Interviewer: The target is a Bacteroidota protein containing an IS110-like transposase N-terminal domain, and our sequence may be just one domain of it.

The target reads: MRKIHTHAAGIDIGARKIFVGLEGKEVKSFETFTDDLELAADYLIQNNISTVAMEATGVYWIILYNILQERGIDVWLVDGRSTKQSREEKQM

The starting minibinder, 67 residues long, reads: MAKLKKRRNIRNFSPEEMAEGSVKVYPNIIKKGTASPKVMKKVIRQMKTIFREYLKDLKKKKLKKLQ

Structure prediction before any mutation:
Amino acid sequence: MRKIHTHAAGIDIGARKIFVGLEGKEVKSFETFTDDLELAADYLIQNNISTVAMEATGVYWIILYNILQERGIDVWLVDGRSTKQSREEKQM
Amino acid sequence: MAKLKKRRNIRNFSPEEMAEGSVKVYPNIIKKGTASPKVMKKVIRQMKTIFREYLKDLKKKKLKKLQ
């Protein structure tokens, strides 16, 4: 995969946390309270992220999608299998 | 102006809040084409469940008002 999307991030949504991955940075986690999701959006904007890829697993992505959309961040919904190499520890 | 909001965990959103969020999200996904057909099938199934819960919640509230 070419590195032409330096303004893109991946988000995995777990039961109690979301995990935000930026190219070249360690994964950063945020809790799933609305205030914490707003902080995640701030973090994305501070890093010039305009596009996010995330899974449509469960229904919790919908609220995060709204928050990102309100901030002008484009969201691509992806199949979870394509993020197989993510080394994220999800708690159930 | 900054506002103090009650802290809300998205896992505890009401059926009404979930339905409201869904109305804002689905048209944008369709318009921009930012989900594959496979993912869209899953999203539509989720939408049906969300609206079903919303309608049940409205029915419950309506019955309480009549009492």

Where do they meet?

Designer: The site includes a largely hydrophobic stretch of the target from Val59 to Tyr65, a segment from Thr32 to Asp36, and a strand running from Asp74 toward Asp79. The structures and outcomes are all computed rather than measured, so read every effect on binding as a prediction. Each mutant is compared with its parent, the best design so far.

Interviewer: Is the binder substitution G21L predicted to improve on the starting design?

Designer: Yes, an improvement. Gly21, in the binder's first helix, offers only a backbone hydrogen bond to target Asn66. Leucine rests against target Ile63 and Asn66, probably covering surface that glycine leaves bare. Elsewhere, binder Lys24 gains a salt bridge with target Glu70, and binder Val39 meets target Asp79. G21L is carried forward.

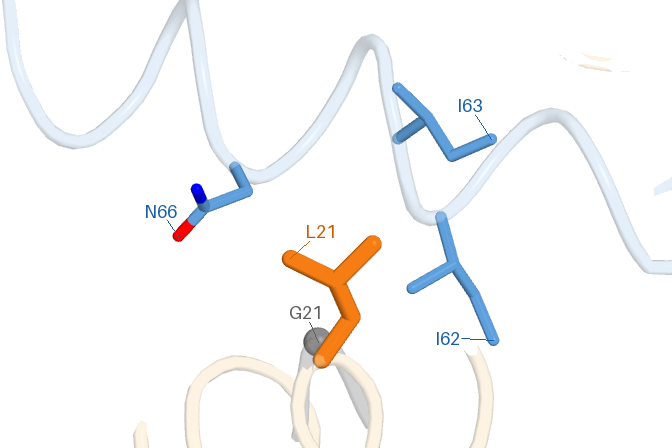
G21L is shown with the old side chain in gray, the new one in orange, and target Ile62, Ile63 and Asn66 in blue. These views use one predicted model apiece and draw its polar contacts as dashes; the discussion ignores those that don't recur across predictions.

Interviewer: What would you expect from F13Y and M18I together?

Designer: Expect roughly unchanged binding. Tyrosine keeps phenylalanine's contacts with target Thr34 and Ile63. Isoleucine, like methionine, touches target Val59 and Ile63, though it misses Tyr60, and binder Gln46 slips off target Val59. The parent stays.

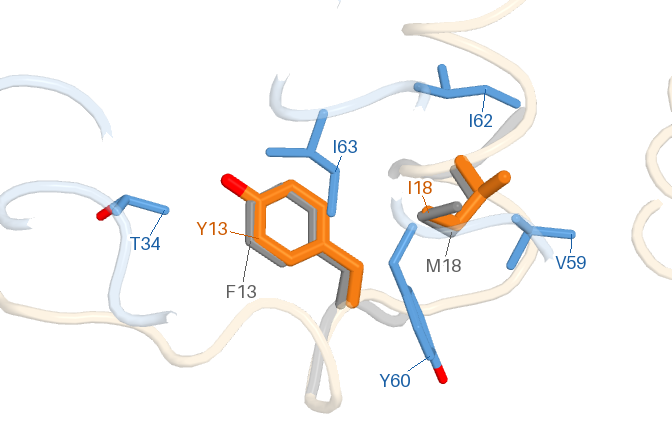
M18I and F13Y are shown with target Thr34, Val59, Tyr60 and Ile63.

Interviewer: What outcome would you anticipate for M18Q?

Designer: A predicted decline. Met18, in the binder's first helix, lies against target Val59, Tyr60 and Ile63, whereas glutamine only grazes Val59. Binder Gln46 also loses its contact with that valine. Reduced hydrophobic packing may contribute, though it need not be the whole explanation.

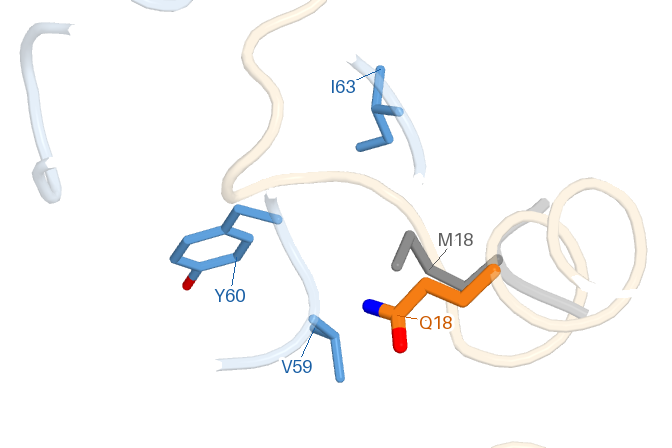
M18Q is shown with target Val59, Tyr60 and Ile63.

Interviewer: Would you label N9P a gain, a loss or neutral?

Designer: Neutral, as modelled. The binder's loop residue Asn9 hydrogen-bonds to target Thr32 and leans on Phe33. Proline keeps only the Phe33 contact, which suggests that the hydrogen bond is dispensable.

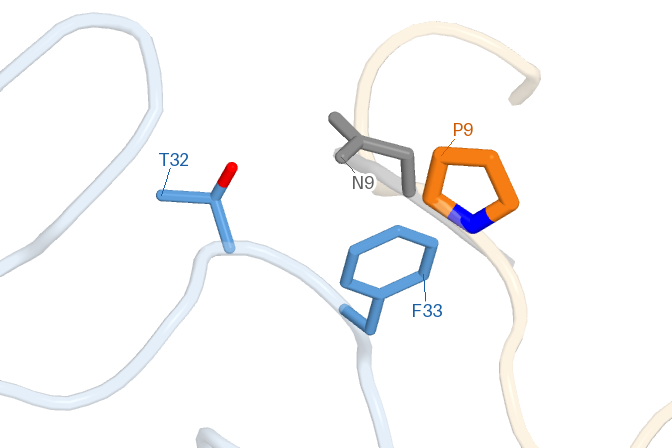
N9P is shown with target Thr32 and Phe33.

Interviewer: Is F13M with I29M favourable or unfavourable?

Designer: Unfavourable, by prediction. In the binder's loop, Met13 keeps phenylalanine's contact with target Ile63 but loses target Thr34. In the first helix, Met29 touches target Trp61, Tyr65 and Leu77, just as isoleucine does. Flexible methionines may fit less snugly than the stiffer originals, but neither substitution can be blamed alone.

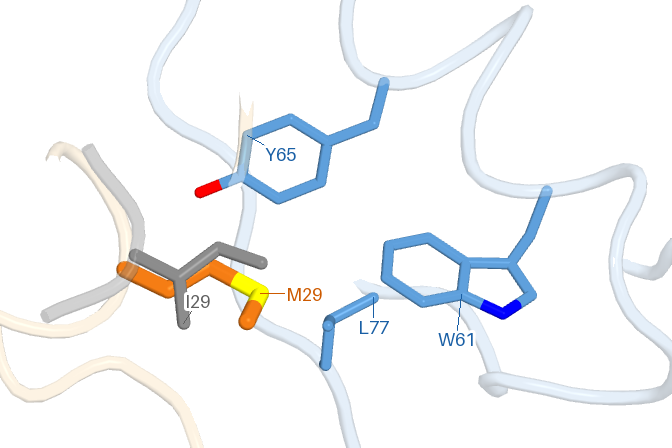
I29M is shown with target Trp61, Tyr65 and Leu77.

Interviewer: Does R8T help or hurt?

Designer: Neither, in the prediction. Binder Arg8 holds target Thr34 backbone to backbone, a bond that needs no particular side chain. Threonine preserves it and adds another hydrogen bond to the same residue, with no evident benefit.

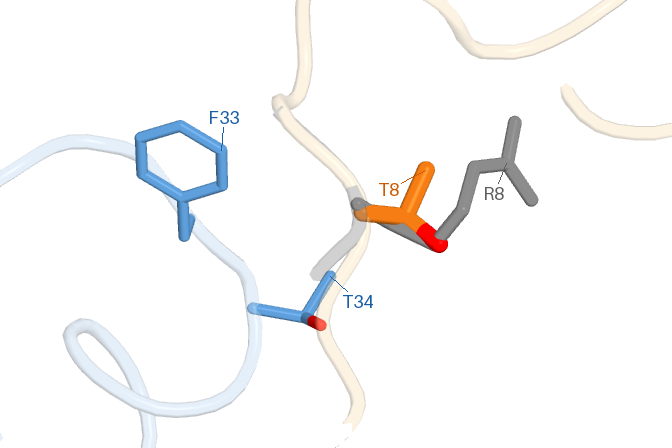
R8T is shown with target Phe33 and Thr34.

Interviewer: Is N9V predicted to improve on the parent?

Designer: No, a step backward. Valine stays against target Phe33 and gives up asparagine's hydrogen bond to target Thr32. Proline loses that same bond without penalty, so the contacts don't explain this decline.

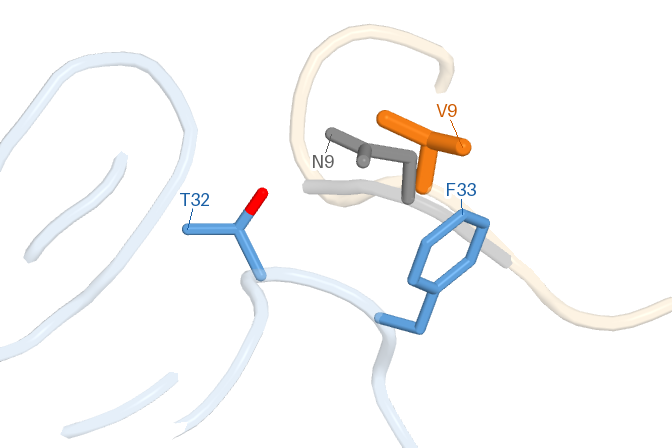
N9V is shown with target Thr32 and Phe33.

Interviewer: What would you expect if R7K and V43W were applied?

Designer: Expect weaker binding, likely. Binder Arg7 lies against target Phe33 and forms a salt bridge with Asp36. Lysine, despite its matching charge, only brushes target Thr34 and Asp35. In the binder's second helix, Val43 touches target Trp61, while the much bulkier tryptophan finds no lasting contact. Either loss could be responsible.

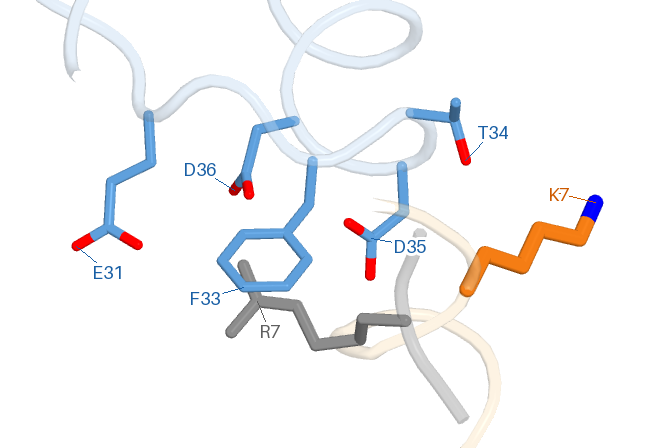
R7K is shown with target Phe33, Thr34, Asp35 and Asp36.

Interviewer: What would you anticipate from R11F?

Designer: Essentially no change in predicted binding. In the parent's loop, Arg11 hardly reaches target Ala15 and Tyr60. Phenylalanine settles against both, and against target Thr32, so added contact does not always mean a better design.

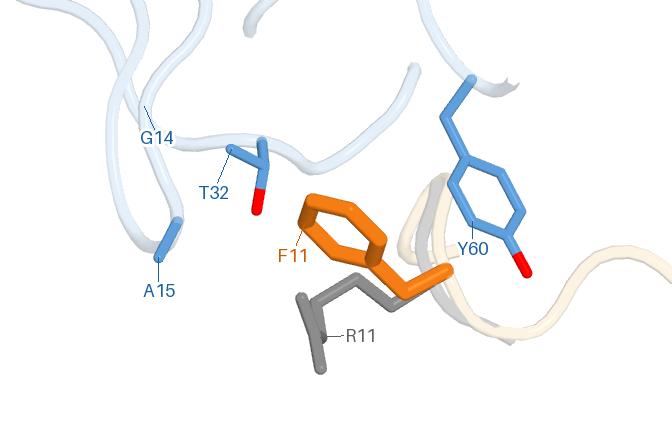
R11F is shown with target Ala15, Thr32 and Tyr60.

Interviewer: Gain, loss or neutral for K38Y?

Designer: Neutral, as computed. Lys38, in the binder's second helix, forms a salt bridge with target Asp79. Tyrosine rests against that aspartate instead, while binder Val39 loses touch with it. The charge pair appears replaceable.

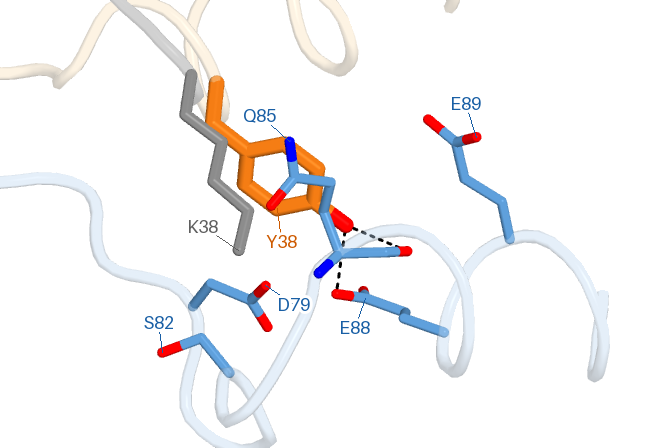
K38Y is shown with target Asp79, Ser82 and Gln85.

Interviewer: Are I29R and K42S together favourable or unfavourable?

Designer: Strongly unfavourable, in the prediction. In the parent, Ile29 nestles among target Trp61, Tyr65 and Leu77, and binder Lys42 hydrogen-bonds to the backbone of target Ala56. The mutant cannot be placed reliably on the target, so its contacts are unknown. Forcing a charge into a hydrophobic patch is a plausible cause, but K42S may contribute.

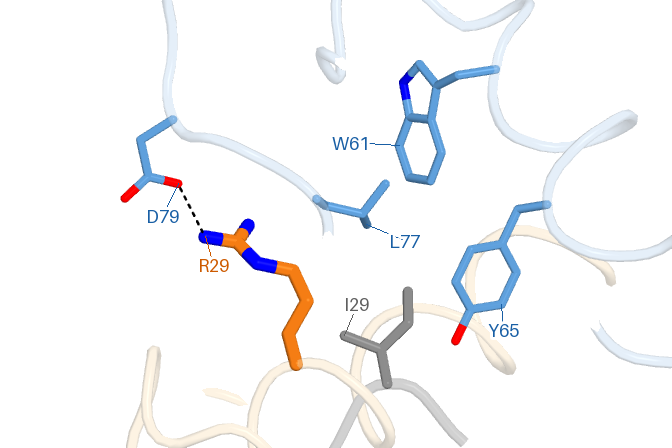
I29R is shown with target Trp61, Tyr65, Leu77 and Asp79.

Interviewer: Does Q46L help or hurt?

Designer: It hurts predicted binding. From the binder's second helix, Gln46 hydrogen-bonds to target Trp61 and to the backbone of Ala56 and Gly58. Leucine sits against target Gly58, Val59 and Trp61, but its side chain cannot make those bonds, which probably explains the decline. Binder Tyr26 also loses contact with target Trp61, and hydrogen bonds to target Thr32 and Val75 disappear.

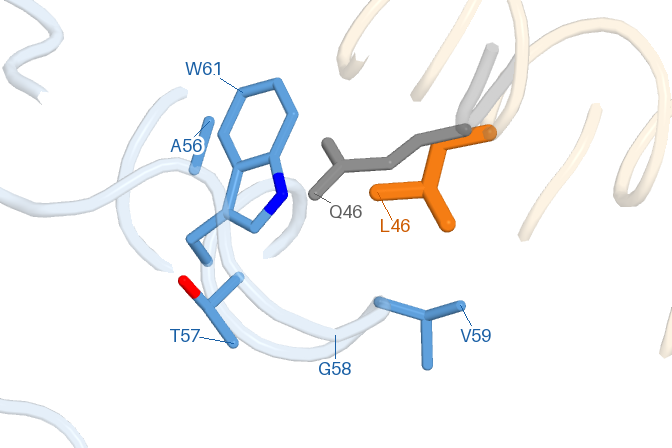
Q46L is shown with target Ala56, Gly58, Val59 and Trp61.

Interviewer: Is T34I in the binder predicted to be an improvement?

Designer: No, roughly equal. Binder Thr34, in the loop between the helices, hydrogen-bonds to the backbone of target Val75 and Leu77 and touches Trp76. Isoleucine retains only the Trp76 contact. Its greater hydrophobic surface may offset the missing bonds.

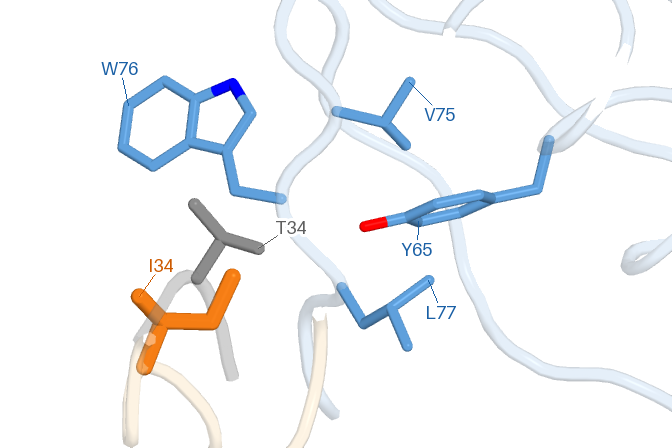
Binder T34I is shown with target Val75, Trp76 and Leu77.

Interviewer: What would you expect from R8K with I29L?

Designer: Expect stronger binding, probably. Lysine keeps arginine's backbone bond to target Thr34. Leucine keeps isoleucine's contacts with target Tyr65 and Leu77, though here it misses Trp61. Its different branching might suit the patch, but the contacts don't explain the gain, and neither substitution is isolated. Both join G21L in the new parent.

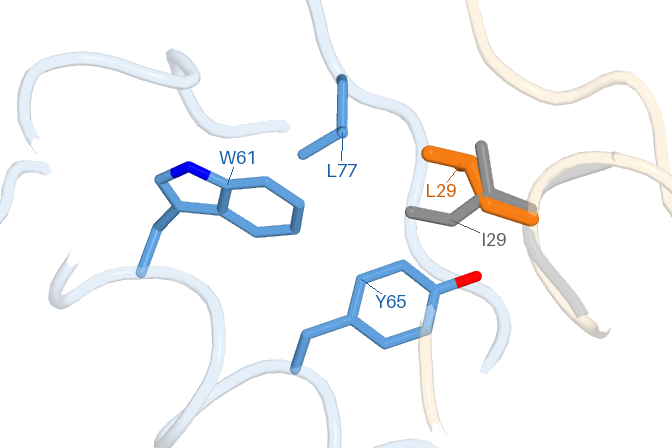
I29L is shown with target Trp61, Tyr65 and Leu77.

Interviewer: What outcome would you anticipate for R7I plus R11E?

Designer: A large predicted decline. In this parent, Arg7 forms salt bridges with target Glu31, Asp35 and Asp36 and touches Phe33, while binder Arg11 rests on target Tyr60. The mutant has no dependable bound arrangement. Removing two positive charges and adding a negative one plausibly spoils the loop's attraction to this acidic region, though each substitution's share is unknown.

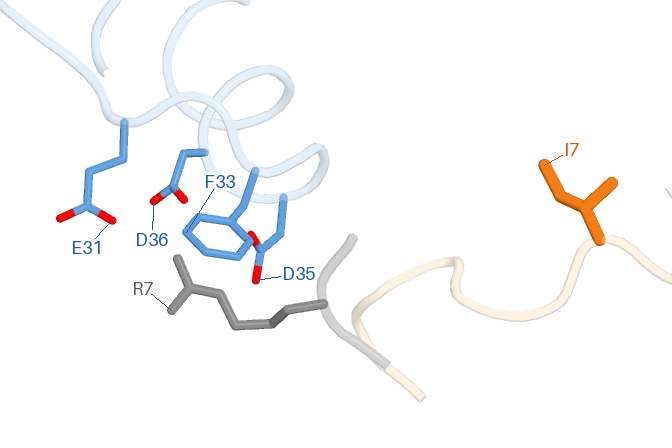
R7I is shown with the mutant laid onto the parent's pose, beside target Glu31, Phe33, Asp35 and Asp36.

Interviewer: How would you label M18R: gain, loss or neutral?

Designer: Neutral, as modelled. Methionine's contacts with target Val59 and Ile63 go, arginine only skims target Tyr60, and binder Arg7 loses its salt bridge with target Asp35. Glutamine sheds similar packing in the earlier parent and fares worse, so packing alone cannot account for this position. The parent keeps methionine.

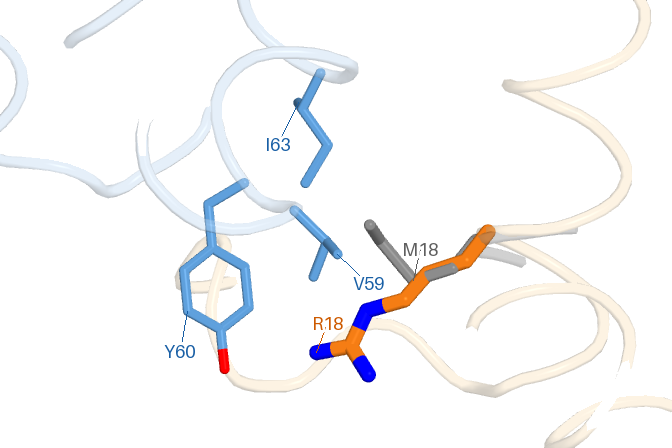
M18R is shown with target Val59, Tyr60 and Ile63.

Interviewer: Is M18R combined with L29A favourable or unfavourable?

Designer: Unfavourable for predicted binding. Arginine keeps methionine's contact with target Val59 but not Ile63, and alanine keeps leucine's with target Tyr65 but not Leu77. Binder Thr34 also loses its hold on target Val75 and Trp76. Since M18R alone is neutral, L29A is the likely cause, perhaps because alanine is too short to span the patch.

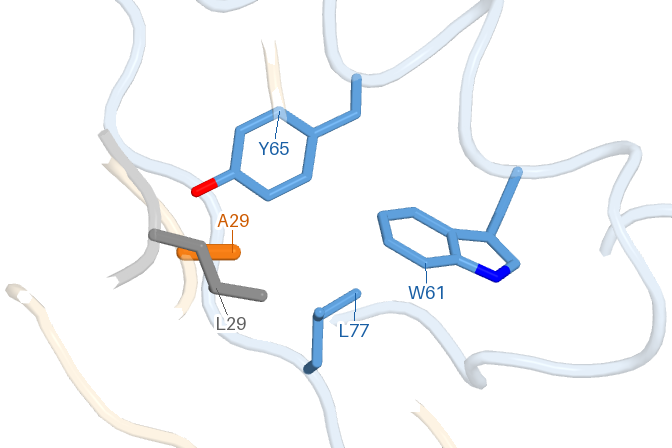
L29A is shown with target Trp61, Tyr65 and Leu77.

Interviewer: Do N9L and V25A together help or hurt?

Designer: They help, by prediction. Leucine stays on target Phe33 without asparagine's bond to Thr32. In the binder's first helix, Val25 touches target Trp61, Ile62, Tyr65 and Asn66, whereas alanine reaches only Tyr65. Meanwhile, binder Leu21 gains a backbone hydrogen bond to target Asn66, and binder Met47 meets target Ile62. A smaller side chain may let the helices settle differently, but the credit belongs to the pair, and both are kept.

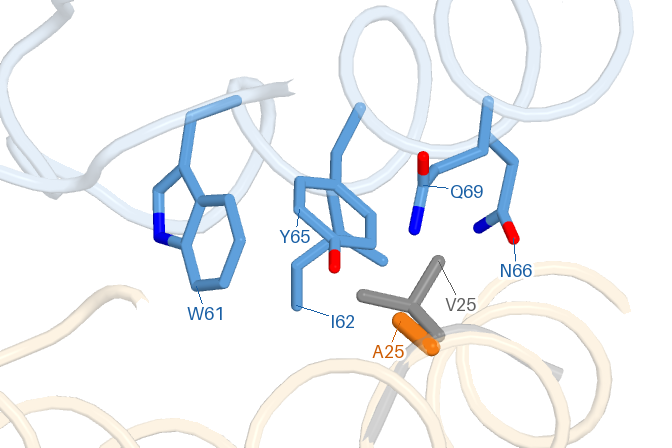
V25A is shown with target Trp61, Ile62, Tyr65 and Asn66.

Interviewer: Which design is best overall?

Designer: The one carrying R8K, N9L, G21L, V25A and I29L. It is predicted to bind far better than the starting design, with a confidently modelled interface.

Its sequence is: MAKLKKRKLIRNFSPEEMAELSVKAYPNLIKKGTASPKVMKKVIRQMKTIFREYLKDLKKKKLKKLQ

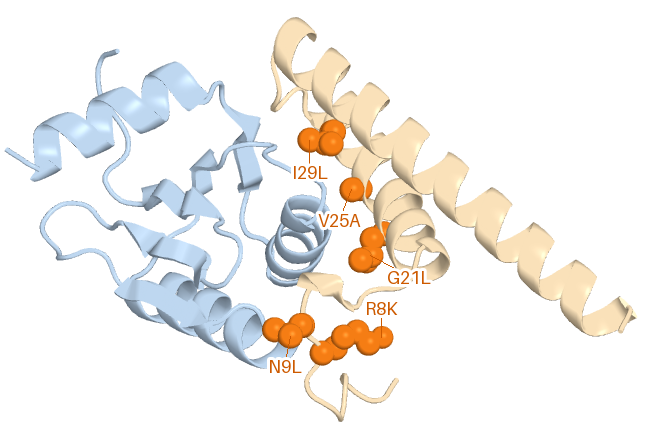
The whole final complex is shown with the target in pale blue, the binder in pale orange, and side chains that differ from the start as orange spheres.

Interviewer: So what does this target want from a binder?

Designer: The predictions favour medium-sized hydrophobic side chains along the binder's first helix: Leu21 against target Ile63 and Asn66, and Leu29 among target Trp61, Tyr65 and Leu77. Only Leu21 shows its benefit alone. Binder Leu29 is favoured together with Lys8, and the small Ala25 together with Leu9.

They also favour keeping two polar anchors. Binder Gln46 supplies hydrogen bonds to target Ala56, Gly58 and Trp61. Binder Arg7 pairs with target Asp35 and Asp36, although the evidence for it comes from double mutants. Binder positions 8, 11, 34 and 38 each tolerate a quite different side chain, while 9 and 18 respond unevenly.

The predictions argue against leucine at binder position 46, glutamine at 18, valine at 9, and probably alanine or arginine at 29. With less certainty, they also discourage a bulky ring at 43 and stripping positive charge from the loop that faces the target's acidic residues.